Design review: a minibinder for an HPr-rel-A system PqqD family protein

The target is an HPr-rel-A system PqqD family protein from Sphaerotilaceae.

Target sequence: MLLSAAQSWVATPAAARLLAREFEDGTVCFDPQTSETLLLSHLSSFLLELWAQHPGRPMVHDELLAEVLAVDDSTADKDVAAELVAQALNELQRAGLVTHGGGA

Starting binder sequence: PSEEEINKIKKQIGELFKDIIEELIKEEKEGESEEEEEEILEKVEKFASDLKKIFEERGMSSLSQALEIFRELLQ

Computed backbone of the complex, before any changes:
């Protein structure tokens, strides 16, 4: 049984070229090469900013969760936050903005 | 939404359009032609159309209205 707890994620080149502007309900993003537009949750856009600071760095779910919890002043349950990070990663993957880092 | 909130939204949308236009011009710099200008316009119009759909799907009608006003001014 292969569990994904140690599986790494990495931002794709598409994530690095997005133009983004934060609005009250989310971040509007535009890819100038594909002309695709999407609305990311604030959490998803926060995760992309982590990769903007560390281009090409693979990160695992627990590392991403730690970064989220480090800046989150809310009293949110850690289990809830972990599920929200997983949902954000899936949102980003469906948009082609992150992918699995190949086990490393 | 207040008139001040609507004006802030219009400004944010305008700034995003400006950033997008500038980046598209930068990417097409190697082309240097009237075809390039037409492609930029098509991409900007696609962005505006897609954004309107997103705002309407999310129930963000104030943002959709502000976008349509700004989009009409660009034409």
């Amino acid at each position: 049984m292969l569990l994904s707890a140690a599986q790494s994620w990495v931002a794709t080149p598409a994530a690095a070229r997005l133009l983004a502007r934060e609005f009250e309900d989310g971040t509007v993003c535009f890819d100038p090469q594909t002309s695709e537009t999407l609305l990311l949750s604030h959490l998803s856009s926060f995760l992309l900013e982590l990769w903007a600071q560390h281009p090409g760095r693979p990160m695992v779910h627990d590392e991403l969760l730690a970064e989220v919890l480090a800046v989150d002043d809310s009293t949110a349950d850690k289990d809830v936050a972990a599920e929200l990070v997983a949902q954000a990663l899936n949102e980003l993957q469906r948009a082609g903005l992150v992918t699995h880092g190949g086990g490393a | 939404p207040s008139e001040e909130e609507i004006n802030k939204i219009k400004k944010q949308i305008g700034e995003l359009f400006k950033d997008i236009i500038e980046e598209l011009i930068k990417e097409e710099k190697e082309g240097e032609s009237e075809e390039e200008e037409e492609e930029i316009l098509e991409k900007v119009e696609k962005f505006a159309s897609d954004l309107k759909k997103i705002f309407e799907e999310r129930g963000m009608s104030s943002l959709s209205q502000a976008l349509e006003i700004f989009r009409e001014l660009l034409q």

All structures and binding effects here are computed estimates that would need confirming by experiment.

Mutant 1. F47L is predicted to weaken affinity for the target. In the starting baseline, F47 on binder helix 2 lies against target strand residues V28, F30 and T37. Leucine keeps F30 and T37 but loses V28, and binder E27 leaves target P32. The smaller side chain probably underfills this largely nonpolar patch.

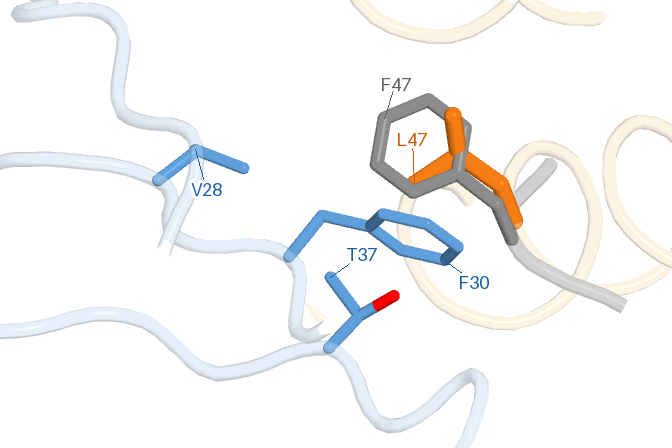
F47L beside target V28, F30 and T37, with the old side chain gray, the new one orange and target residues blue. The close-ups each come from a single predicted structure, whose polar contacts are dashed; the discussion ignores those that don't recur across predictions.

Mutant 2. As a variant of the baseline, F47Y is a far weaker predicted binder. It cannot be placed reliably on the target, so its contacts are unknown. Tyrosine adds only a hydroxyl, suggesting that the site lacks room or a hydrogen-bond partner for it.

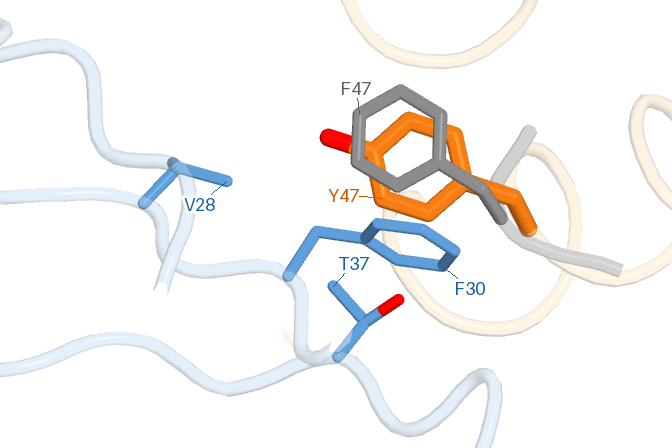
F47Y with target V28, F30 and T37.

Mutant 3. Summary for E27A/F47R/L63F: a large predicted setback, with no dependable binding arrangement. In the baseline, binder E27 meets target P32 and binder L63 meets target F23. Placing arginine's charge in the F47 site is a plausible cause, but the substitutions are not separated.

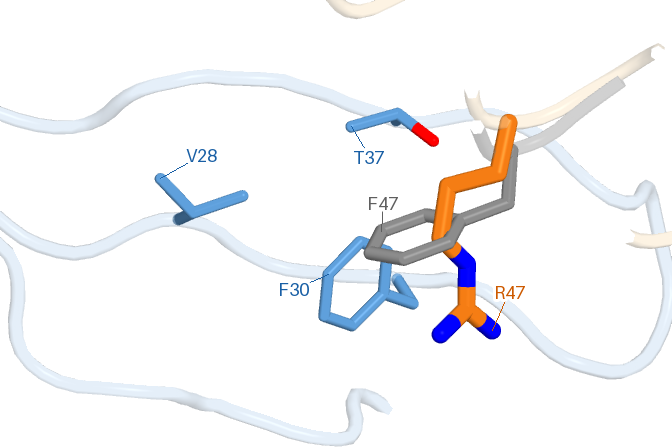
F47R with target V28, F30 and T37.

Mutant 4. Swapping in Q12K/E27Q is expected to make the binder stronger, and this becomes the baseline. On binder helix 1, K12 keeps glutamine's contact with target F23 and adds a hydrogen bond to the target's E22 backbone. Q27 only grazes target P32 and Q33. Lysine's long stem and donor tip seem well suited here, though neither substitution is tested alone.

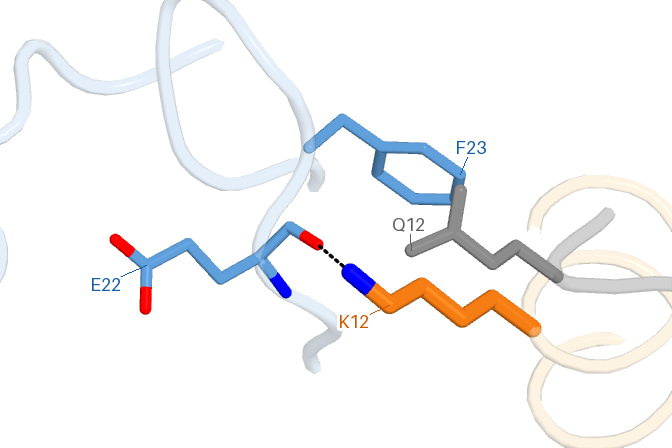
Q12K with target E22 and F23.

Mutant 5. With L51A/I54L, binding is expected to stay about level with the baseline, which is retained. On binder helix 2, alanine gives up L51's contact with target V28 and just brushes T37. L54 holds target T37 and L38 but loses L39. These contacts appear more forgiving than those of F47.

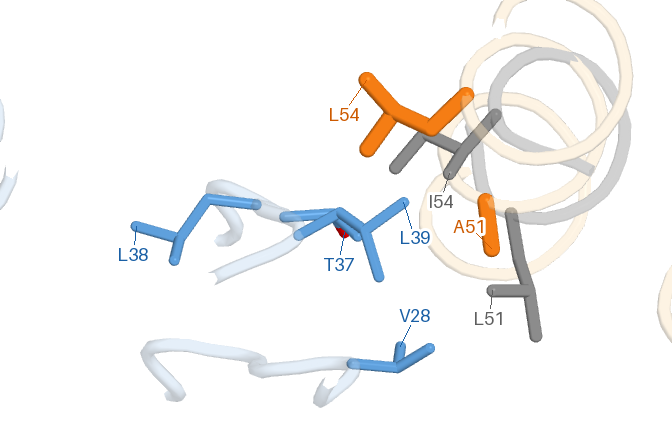
I54L and L51A with target V28, T37, L38 and L39.

Mutant 6. I13L/I54L appears to have little effect on predicted binding and is not kept. Leucine at binder position 13 still meets target F23, now joined by binder I9, while L54 again loses target L39. Both substitutions preserve size and nonpolar character, which may explain the tolerance.

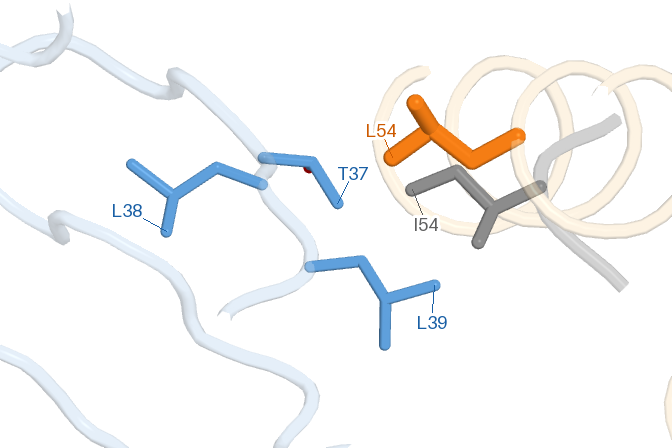
I54L with target T37, L38 and L39.

Mutant 7. E37L leaves modelled affinity about as it is, and the baseline stands. Neither side chain at this position on binder helix 2 makes lasting contact with the target, so the added hydrophobic surface presumably finds no partner.

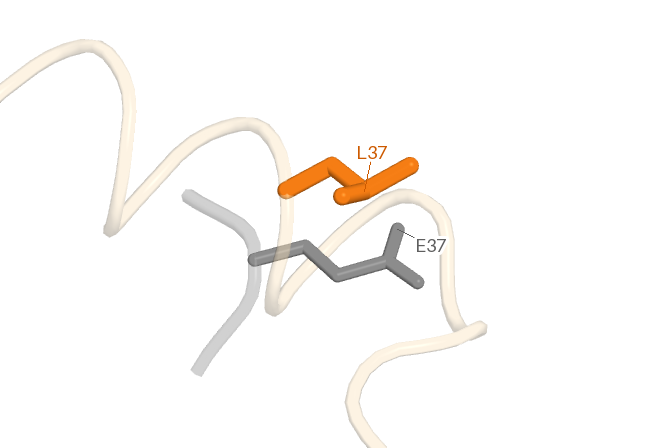
E37L, with no target residue close enough to draw.

Mutant 8. Relative to the baseline, E5R is a much weaker predicted binder. Neither residue, near the start of binder helix 1, steadily touches the target, yet the helix sits differently. Binder K12 loses target E22 and F23, and binder I13 also loses F23. Instead, binder F17 meets target R21 and F23, and binder L16 forms a backbone hydrogen bond with R21. The shift may account for the loss, but the contacts do not explain its origin.

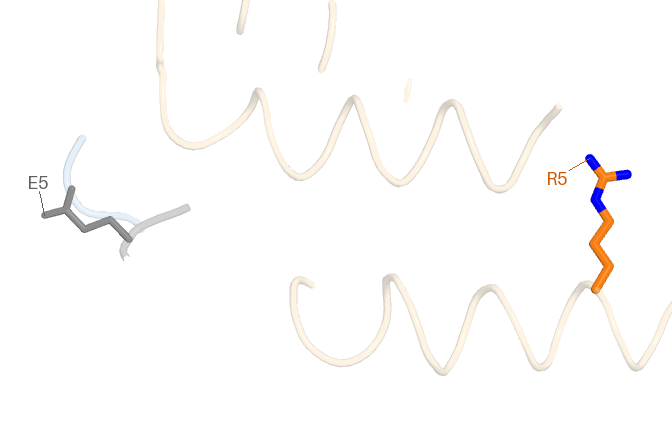
E5R, with the old binder laid onto the new pose and no target residue close enough to draw.

Mutant 9. Summary for E68Q: a roughly neutral change in predicted binding, not carried forward. This position on binder helix 3 has no steady target contact as glutamate or glutamine, so its charge seems to matter little.

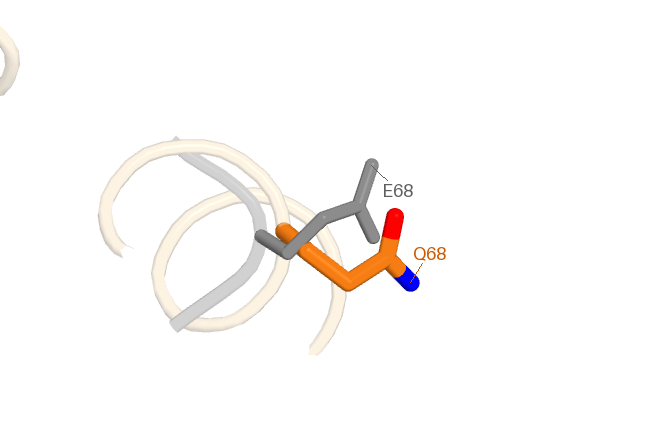
E68Q, with no target residue close enough to draw.

Mutant 10. Swapping in I13L/D19E/K43I gives a stronger predicted binder and a new baseline. Binder L13 stays against target F23. The longer E19 preserves the salt bridge to target R21 and also reaches target L19. On helix 2, K43 only skimmed target F30, P32 and S35, whereas I43 rests against F30. Binder M60 gains target L39, while binder L24 loosens from target P32. Better nonpolar coverage may be responsible, but no single substitution can take the credit.

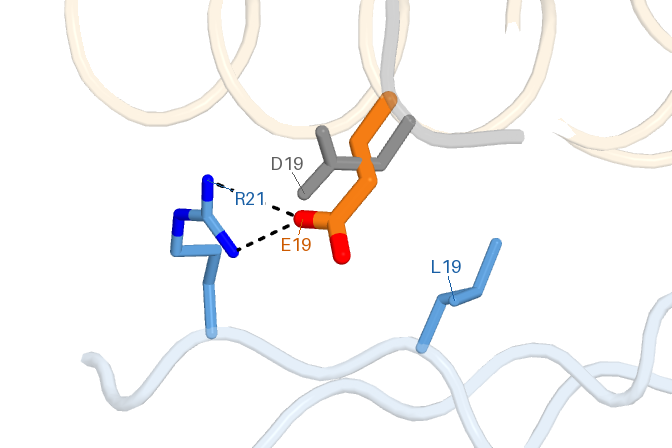
D19E with target L19 and R21.

Mutant 11. With F47K/R58T, binding is expected to fall sharply below the baseline, and no trustworthy complex emerges. Lysine brings charge to the site formed by target V28, F30 and T37, while threonine shortens the side chain that reached target L39. Either could contribute, though the result fits the earlier sensitivity at binder position 47.

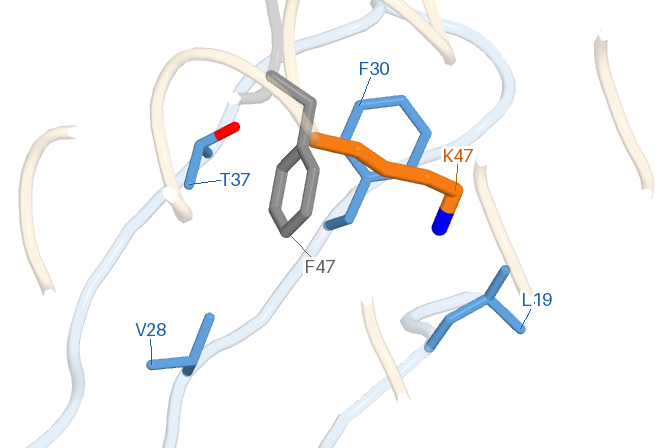
F47K laid onto the earlier design's pose, with target L19, V28, F30 and T37.

Mutant 12. L24N/F47Y appears to impair predicted binding severely, leaving the binder's placement uncertain. Binder L24 has only a marginal contact with target P32 in the baseline. F47Y alone had a similar outcome in mutant 2, so it may be enough to explain this one.

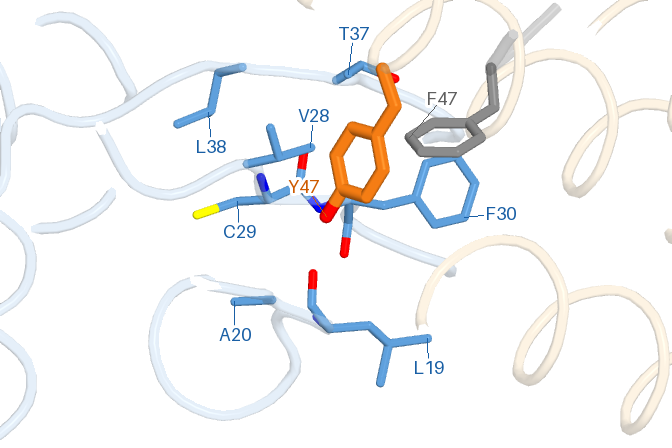
F47Y laid onto the earlier design's pose, with target L19, A20, V28, C29, F30, T37 and L38.

Mutant 13. L16D greatly weakens predicted affinity, and the model finds no convincing fit. L16 on binder helix 1 nestles against target L19, A20, R21 and V28. Aspartate probably sacrifices that packing and puts a charge in nonpolar surroundings, a cost that nearby R21 does not appear to offset.

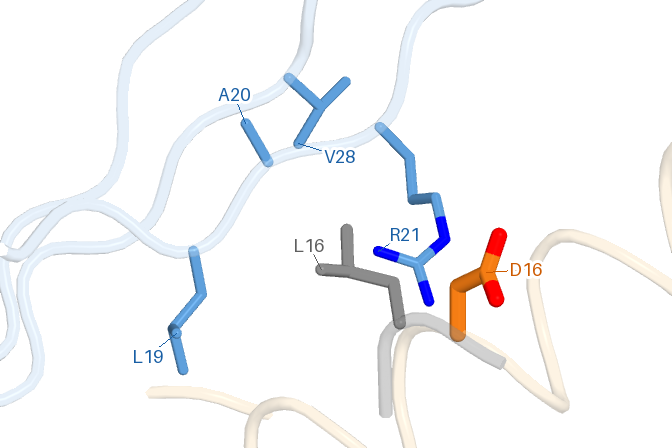
L16D laid onto the earlier design's pose, with target L19, A20, R21 and V28.

Mutant 14. K46H is predicted to bind about as well as the baseline and is not adopted. K46 on binder helix 2 donates a hydrogen bond to the target's S35 backbone, while the shorter histidine makes only glancing contact there. That bond seems to contribute little.

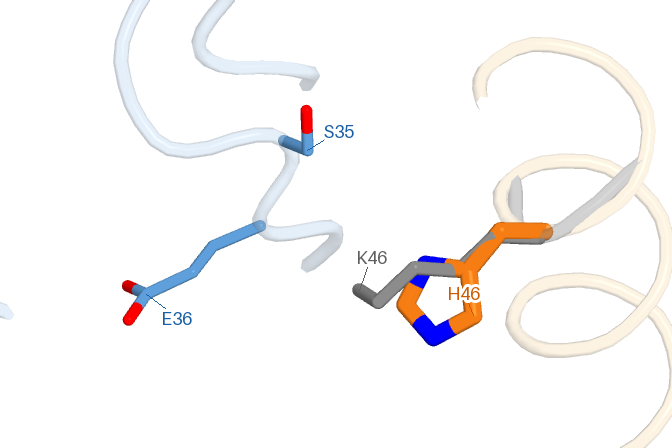
K46H with target S35 and E36.

Mutant 15. Summary for L63E: a predicted improvement, which becomes the baseline. On binder helix 3, leucine's contact with target F23 gives way to a glutamate close to target E24. Losing packing and bringing like charges together would normally be unfavorable, so the contacts do not explain the gain.

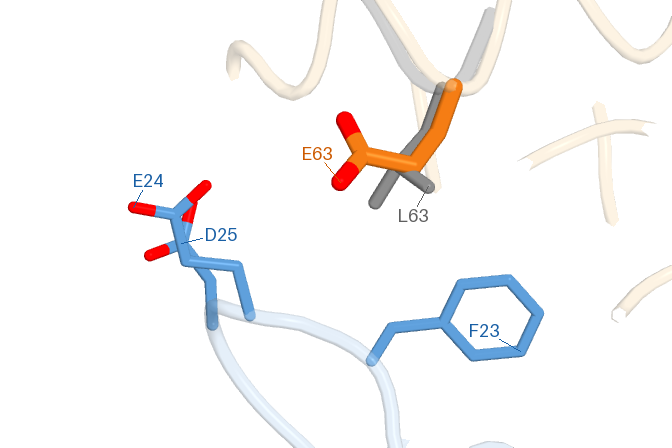
L63E with target F23, E24 and D25.

Mutant 16. Swapping in E5R/L51A/S62L is expected to leave the binder weaker, so the baseline stands. Binder E5 now lies near target E24, and arginine turns that like-charge pairing into a salt bridge. However, A51 loses target V28, as do binder L16 and F55, and binder I54 loses target T37. Binder D50 picks up T37 and F55 meets target F23, while position 62 stays out of steady contact. Lost packing around V28 may outweigh the salt bridge, but L51A was tolerated in mutant 5 and E5R was harmful alone, so the cause is unresolved.

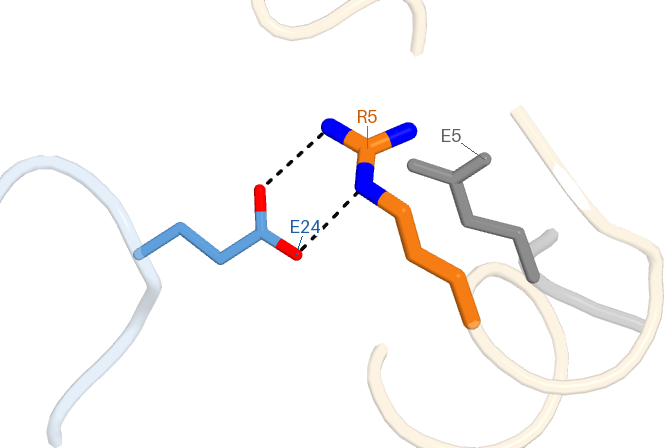
E5R with target E24.

The best design is mutant 15, which carries Q12K/I13L/D19E/E27Q/K43I/L63E. It is predicted to bind far better than the starting design, with a confidently modelled interface.

Final binder sequence: PSEEEINKIKKKLGELFKEIIEELIKQEKEGESEEEEEEILEIVEKFASDLKKIFEERGMSSESQALEIFRELLQ

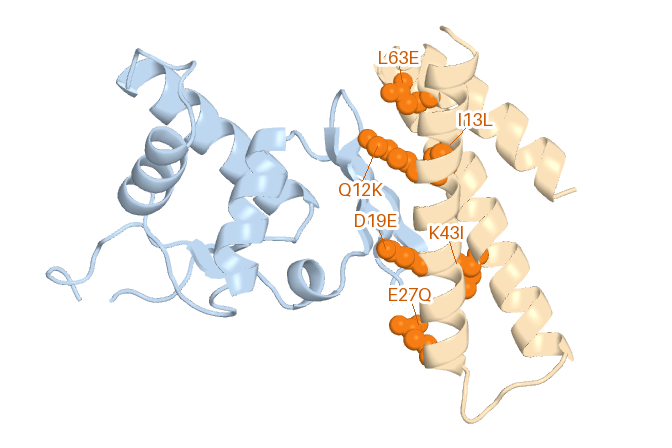
The whole final complex, with the target pale blue, the binder pale orange and side chains that differ from the start as orange spheres.

The predictions favor nonpolar coverage of the target's strands, anchored by binder F47 against target V28, F30 and T37, and binder L16 against target L19, A20, R21 and V28. Binder I20, L51, I54 and F55 extend this surface. Target F23 is covered by binder I9, the stem of K12, and leucine or isoleucine at position 13.

Around that core, the favored design has binder K12 bonding to the target's E22 backbone and acidic binder residues 15 and 19 pairing with target R21. Q27 and I43 arrive in favorable combinations, though neither holds a firm contact in the final model, and E63 is favored without a clear reason. Binder positions 37, 46 and 68 tolerate the substitutions tried.

The predictions argue against a smaller, hydroxyl-bearing or charged replacement for binder F47, against aspartate at position 16, and against arginine at position 5, even where it can form a salt bridge.